The target is a bacterial DNA-binding protein of the MmcQ/YjbR family. Its site spans strands and neighbouring loops, mixing aromatic and methionine side chains with lysines and exposed backbone.

Target sequence: MDLETIRDFALSFKESSEGFPFDSDTLVFKVAGKMFLLVSLEYNPIKMSLKHLPEKGLDYREQYSSVEGAYHMNKTHWSSVVLDGSIDWETLRSWIQDSHDLVVSSLPKYKQKELRGDA

The starting binder is a 122-residue nanobody: QVQLVESGGGSVQPGGSLRLSCVVSGYISSDYAVGWFRQVPGKGLEWVSGIAWDTGFPYYADSVKGRFTISQDNAKNTVYLQMNSLKPEDTAMYYCAAGNWDYFREGGVDYWGKGTQVTVSS

In silico complex, binder last:
Amino acid sequence: MDLETIRDFALSFKESSEGFPFDSDTLVFKVAGKMFLLVSLEYNPIKMSLKHLPEKGLDYREQYSSVEGAYHMNKTHWSSVVLDGSIDWETLRSWIQDSHDLVVSSLPKYKQKELRGDA
Amino acid sequence: QVQLVESGGGSVQPGGSLRLSCVVSGYISSDYAVGWFRQVPGKGLEWVSGIAWDTGFPYYADSVKGRFTISQDNAKNTVYLQMNSLKPEDTAMYYCAAGNWDYFREGGVDYWGKGTQVTVSS
């Protein structure tokens, strides 16, 4: 699974975008201005960081050796995943979806409806 | 009302260290960064470092990378800038600042502190 697959899925969300707001090595995906996925391009294999409920992060890190608490970040809600092939795309996609949904749930309700197409 | 209060500035010899603190009062949106800009008198503001409020992700200007470390208290009321291996060119007024993380390093700042002086000289 490669960067383009991740980019394509992350950008498929309504009002999503990508950029390098912090440095040239960290690709950030946002929805309605809020981060839901970061990809650290300086690593090989690349790493991605995503948001989760605290208990889910503990479960991911317990289940997969390629998952760790995000270094220098809020480890309670953010974990990093080494994309070494040990976790299949369907699982990673679901975690990206969950990160996106968690971030959207923090938005005003009218915005949540707009993003979900419930107009 | 958001207020940013810096402390920890002072004078130090080249190669020395200082730790700046910025106490944040009021509500900071999760889509903000908090960090530091500096200004040599007669020159423009230079972005130094920031930390994205939600994630805790730190980032740095090339001129300070490896020498400065930004961090935040787990209670998220205070941001620190540990400045090591200080050089005379680090001499400046240092301002704590806050603004949307997406534009912060480009000068997208909504709130400024009053500044704290850092002087590095023999």

Every structure and outcome here is computed, and nothing has been measured. Numbering runs sequentially along each chain, without an antibody scheme.

At the start, the binder's CDR2 sets Ala52, Phe57 and Tyr59 against target Phe22, and Thr55 against target Met35, Met73 and Trp78. From CDR3, Trp101 lies across a patch that includes target Phe22 and Val28, Asp102 pairs with target Lys30, and Arg105 hydrogen-bonds to target backbone. This design is the current lead until another outranks it.

With N100D, the binder is predicted to bind the target less avidly. Asn100, in CDR3, has no steady target contact, yet the aspartate version cannot be placed reliably. The contacts do not explain this, though the added charge might disturb the loop.

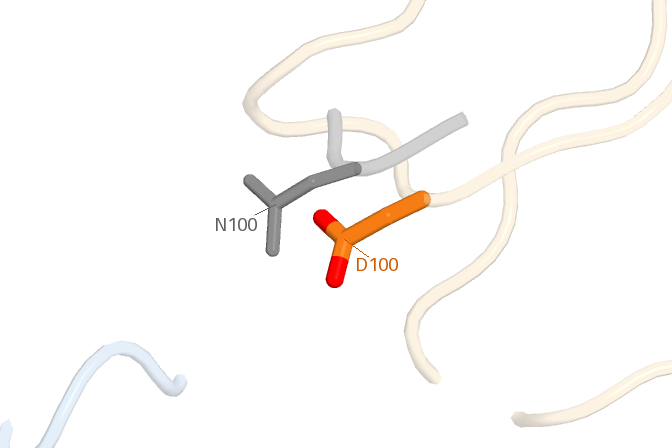
N100D, with no target residue near enough to draw; close-ups show the old side chain in gray, the new one in orange and target residues in blue. Throughout, dashed lines are the polar contacts of just the one model drawn; only those that persist from model to model count as bonds in the text.

The T55L design, edited in CDR2, is predicted to bind about as strongly as the current lead. Leucine keeps target Met35 and Trp78 but gives up Met73 and a backbone hydrogen bond with Asn74, while binder Trp101 loses target Val28. The contacts do not show why these losses cost so little. Thr55 stays.

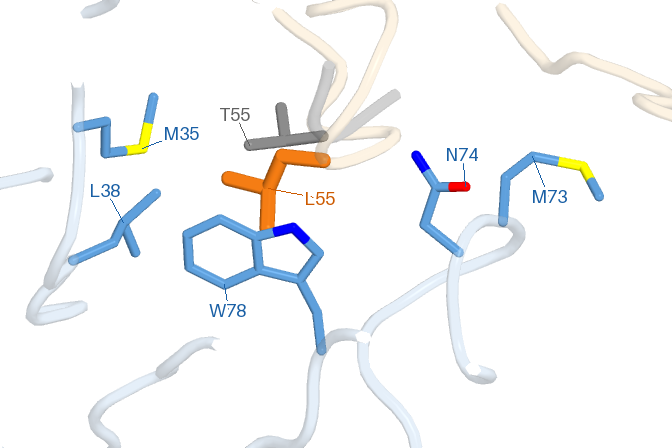
T55L among target Met35, Leu38, Met73, Asn74 and Trp78.

The binder bearing G56T is modelled to engage the target more tightly than the current lead does. Glycine at this CDR2 position only grazes target His72 and Met73, whereas threonine hydrogen-bonds to the backbone of target Asn74. Binder Trp101 also gains a bond to the backbone of target Gly33. A polar side chain plausibly helps anchor CDR2 to the target loop, and G56T is carried forward.

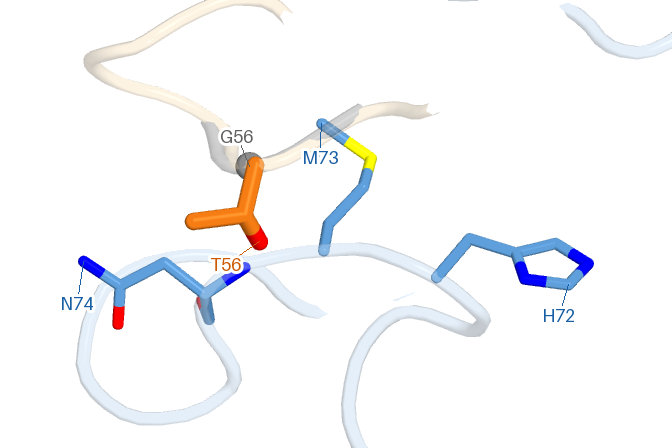
G56T beside target His72, Met73 and Asn74.

With D31Y, P58T and Y59F together, predicted binding goes up. In CDR1, Asp31's salt bridge with target Lys34 gives way to a tyrosine that rests on target Gly33 and Lys34 and hydrogen-bonds to the backbone of Ala32. In CDR2, Thr58 replaces proline's simple contact with target His72 by a backbone hydrogen bond, possibly using the amide hydrogen that proline lacks. Phe59 meets target Phe22 as tyrosine did. Target Lys34 also gains binder Ser30 and Trp101 as partners, while binder Asp54 loses its salt bridge with target Lys51. No edit can be credited alone, and all three join the current lead.

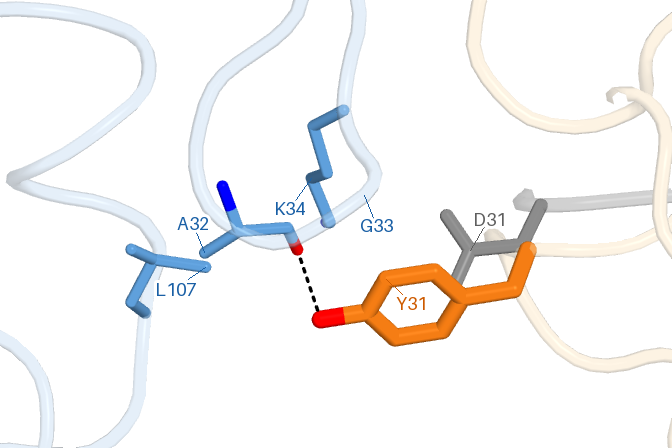
D31Y with target Ala32, Gly33, Lys34 and Leu107.

The design combining S30D, F57Y and W101P behaves in prediction as a severely compromised binder. Asp30 turns serine's hydrogen bond with target Lys34 into a salt bridge, and Tyr57 keeps the ring's contacts while adding hydrogen bonds to target Thr26 and His72. Pro101, however, retains only target Phe22, losing Pro21, Val28, Lys30, Gly33, Lys34 and Met35. Binder Tyr31 also loses its bond to target Ala32. Removing the broad indole is the likeliest cause, although it is not tested alone.

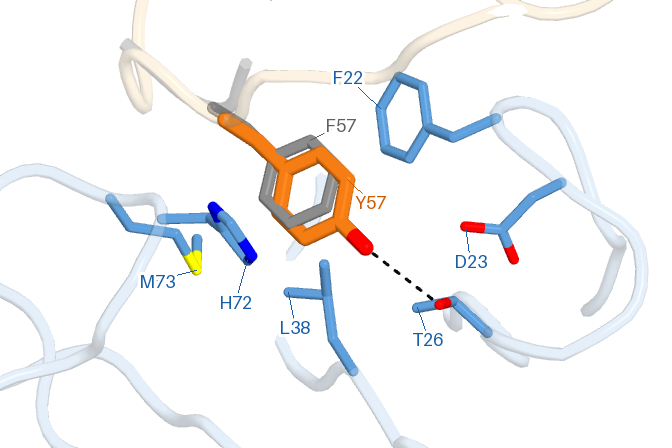
F57Y among target Phe22, Asp23, Thr26, Leu38, His72 and Met73.

For R105M, the computed change in binding is a decrease. Arginine lies against target Pro21 and Phe22 and hydrogen-bonds to the backbone from Phe20 to Phe22. Methionine's side chain cannot donate such bonds and keeps only the Phe22 contact. Binder Trp101 also loses target Gly33 and Lys34, so the cost may involve CDR3 more widely.

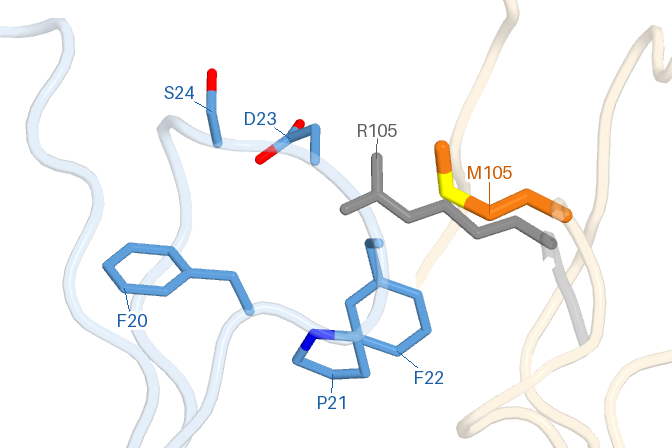
R105M beside target Phe20, Pro21, Phe22, Asp23 and Ser24.

With S30E, A52W and R105H, the binder is expected to bind far less avidly. No dependable complex emerges, so the new contacts are unknown. In the current lead, Ser30 bonds to target Lys34, while Ala52 and Arg105 both touch target Phe22. Tryptophan may be too bulky for alanine's place, but the three effects cannot be separated.

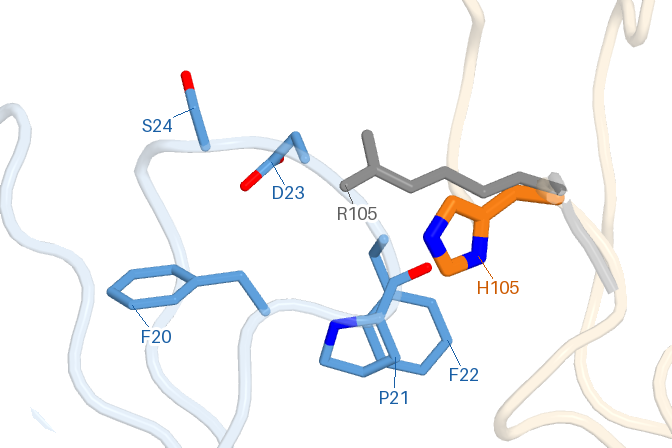
R105H, laid onto the earlier design's pose, with target Phe20 through Ser24.

The design with Y31F, A52V and F57Y is predicted to bind far more weakly than the current lead. Its position on the target is uncertain. Phe31 lacks the hydroxyl that probably bonds to target Ala32, and both Val52 and Tyr57 add bulk where their predecessors meet target Phe22. Either the missing bond or crowding could contribute.

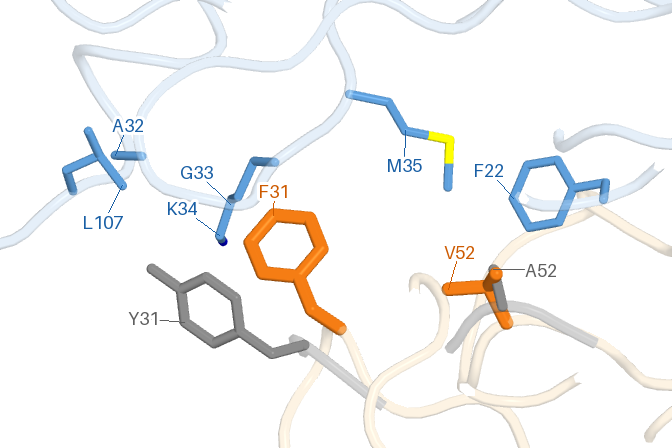
Y31F and A52V, laid onto the earlier design's pose, near target Phe22, Ala32, Gly33, Lys34 and Met35.

The binder bearing F57H is modelled to engage the target far less tightly than the current lead does. Phe57 sits among target Phe22, Leu38, His72 and Met73, and with histidine no convincing arrangement is found. A smaller, more polar ring probably suits this largely hydrophobic patch poorly.

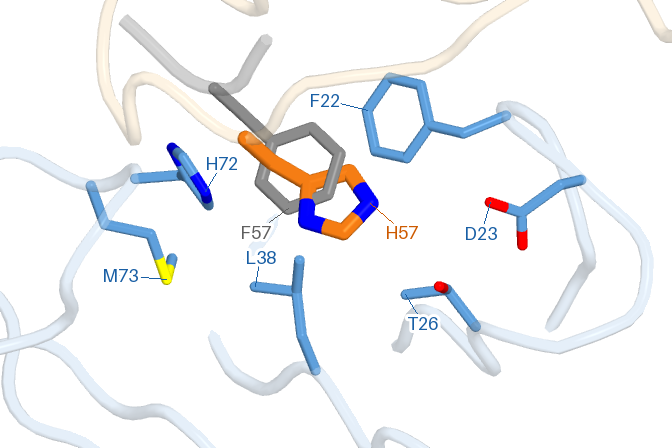
F57H with target Phe22, Asp23, Thr26, Leu38, His72 and Met73.

After F59Y, predicted binding stays about level. Either ring rests against target Phe22, so the hydroxyl appears to matter little. This suggests that the earlier three-edit gain owes more to D31Y, P58T or both. Phe59 is retained.

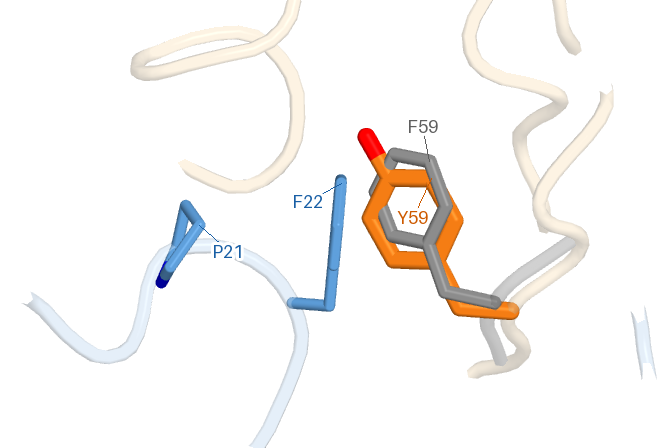
F59Y beside target Pro21 and Phe22.

The F57K design is computed to be a much poorer binder. Lysine puts a flexible, charged chain where phenylalanine meets target Phe22, Leu38, His72 and Met73, and the binder finds no reliable placement. Together with the histidine result, this points to a need for nonpolar surface here.

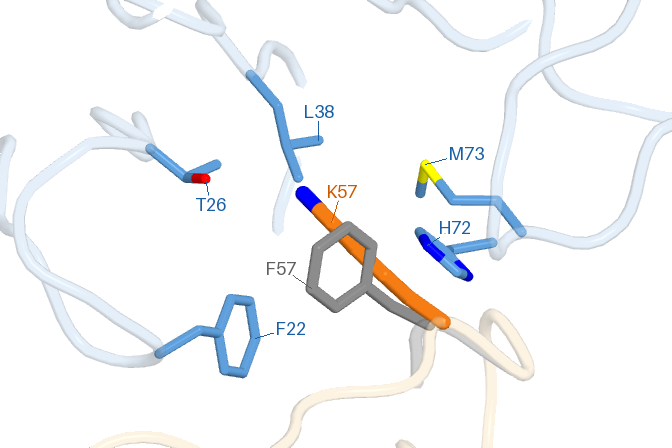
F57K, laid onto the earlier design's pose, among target Phe22, Thr26, Leu38, His72 and Met73.

For T55I, the predicted change in binding is a decrease. Isoleucine preserves threonine's contacts with target Met35, Met73 and Trp78 and the backbone bond with Asn74. The only loss is between binder Trp101 and target Lys34, which hardly explains the result, given that the leucine design loses more without penalty.

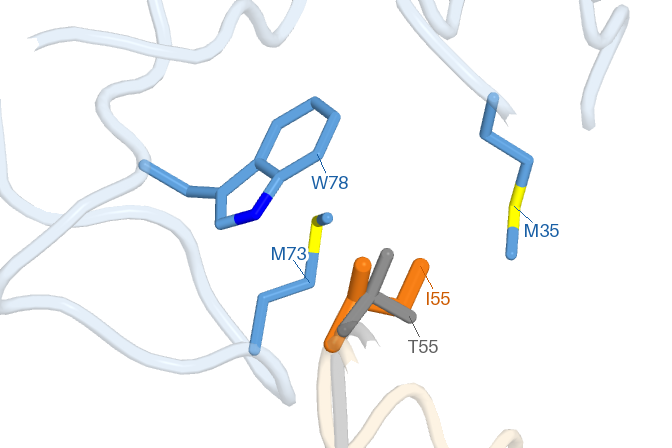
T55I against target Met35, Met73 and Trp78.

With S30N, Y31M and F59V, the binder is expected to bind the target much less avidly. The modelled complex is too uncertain to read. The edits replace both CDR1 residues that engage target Lys34 and remove a ring from beside target Phe22. Losing aromatic surface in two places may be responsible, but no edit is isolated.

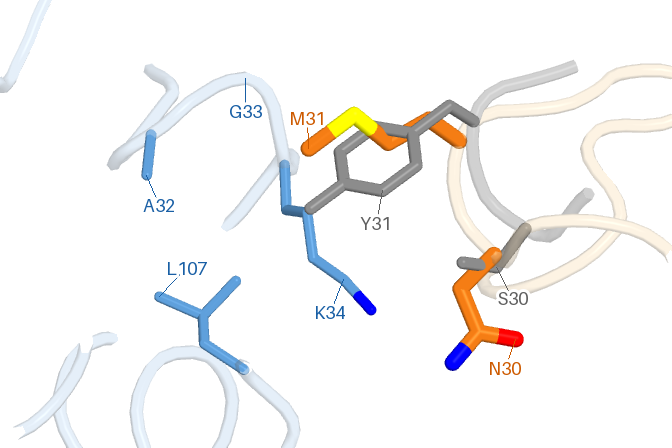
Y31M and S30N near target Ala32, Gly33, Lys34 and Leu107.

The T56E design is predicted to bind far more strongly than the current lead. Where threonine bonds to the backbone of target Asn74, glutamate both lies against that residue and hydrogen-bonds to it. Its longer reach and a carboxylate suited to the asparagine amide may account for the gain. Glu56 enters the current lead.

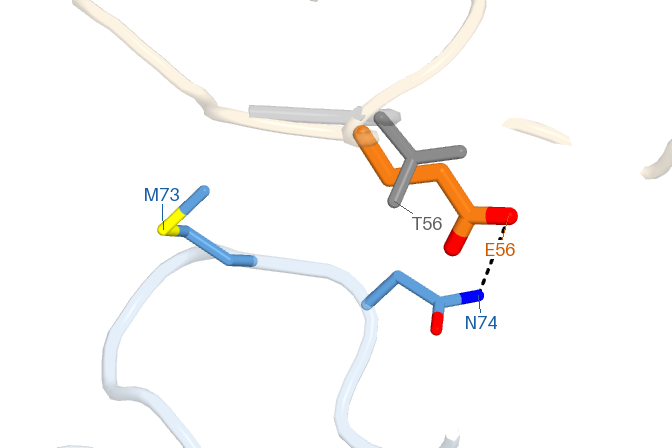
T56E beside target Met73 and Asn74.

The binder bearing R105I is modelled to engage the target about as tightly as the current lead does. Isoleucine keeps target Phe22 but gives up arginine's contact with Pro21 and its bonds to the backbone of Phe20 and Pro21. Those bonds therefore seem dispensable here. Unlike methionine, isoleucine leaves binder Trp101's contacts intact, and it is tested with Glu56 present; either difference could matter. Arg105 stays.

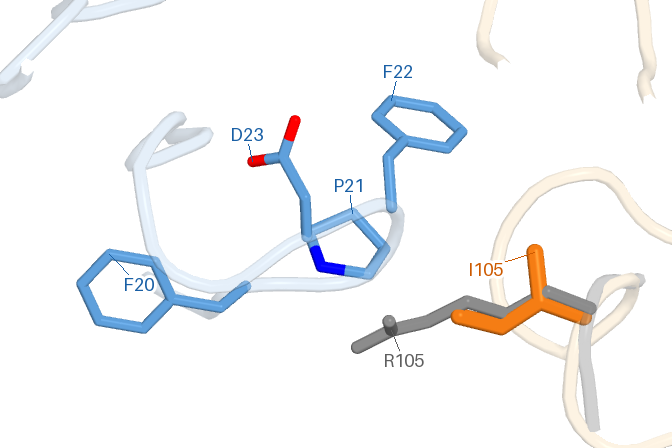
R105I with target Phe20, Pro21, Phe22 and Asp23.

With T55I, T58G and F59Y together, predicted binding falls sharply. Ile55 adds a contact with target Leu38 and Tyr59 still meets target Phe22, but Gly58 loses threonine's hydrogen bonds with target His72 and only brushes it. Binder Ala52 gains target Phe22, while Phe57 loses target Thr26 and Trp101 loses target Val28 and Gly33. Made singly on the previous lead, T55I is unfavorable and F59Y about neutral, so a loosening of CDR2 by glycine plausibly adds to isoleucine's cost.

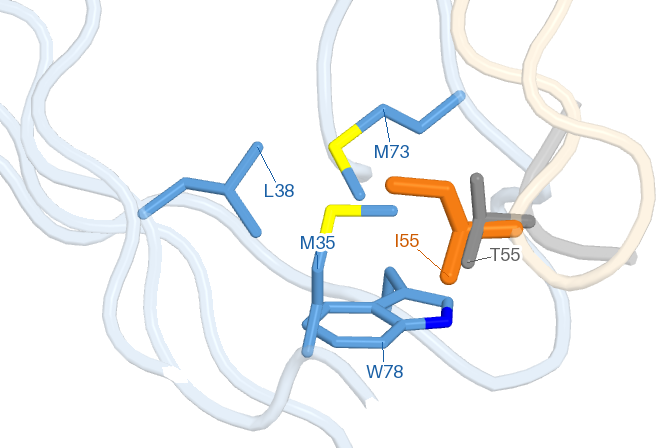
T55I among target Met35, Leu38, Met73 and Trp78.

The D54E design behaves in prediction as roughly equivalent to the current lead. Aspartate at this CDR2 position scarcely reaches target Lys34, whereas the longer glutamate forms a salt bridge with it. The pairing may only repay the cost of shedding water and ordering flexible side chains. The edit is not kept.

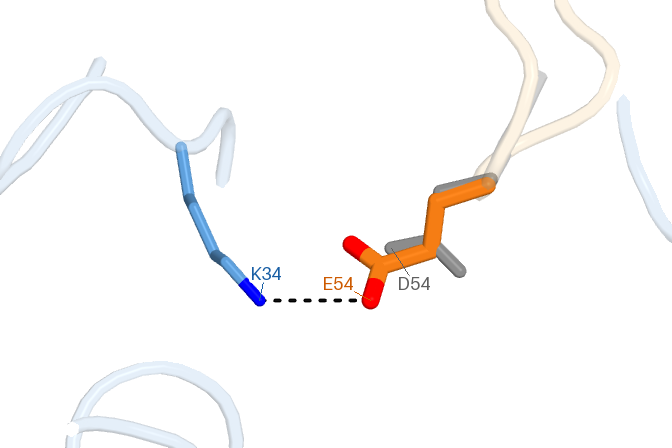
D54E beside target Lys34.

The best design overall carries D31Y, G56E, P58T and Y59F relative to the start. It is predicted to bind far more strongly than the starting binder, and its interface is modelled with confidence.

Final sequence: QVQLVESGGGSVQPGGSLRLSCVVSGYISSYYAVGWFRQVPGKGLEWVSGIAWDTEFTFYADSVKGRFTISQDNAKNTVYLQMNSLKPEDTAMYYCAAGNWDYFREGGVDYWGKGTQVTVSS

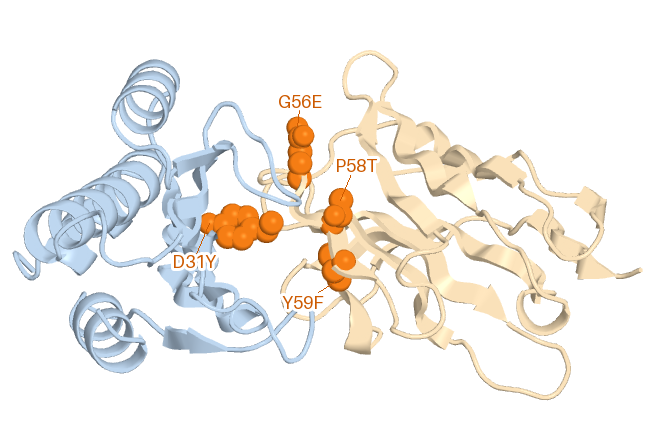
The whole final complex, with the target in pale blue, the binder in pale orange and the side chains that differ from the start as orange spheres.

The predictions favor a binder that covers the hydrophobic surface around target Phe22 and Met35 with large rings, phenylalanine at 57 and tryptophan at 101. Along the target loop from His72 to Asn74, they favor hydrogen bonding: threonine at 55 and 58 and, most clearly, glutamate at 56. Binder Ser30 and Tyr31 engage the target from Ala32 to Lys34, though they are only ever changed alongside other edits, and Asp102, never varied, pairs with target Lys30. There is some freedom for tyrosine at 59, leucine at 55, glutamate at 54 and, in the final background, isoleucine at 105.

The predictions disfavor histidine or lysine at 57, isoleucine at 55, aspartate at 100 and methionine at 105. Bulk at 52, glycine at 58 and proline at 101 are also suspect, on the evidence of combined edits only. An added salt bridge to target Lys34 is not enough by itself to raise predicted binding.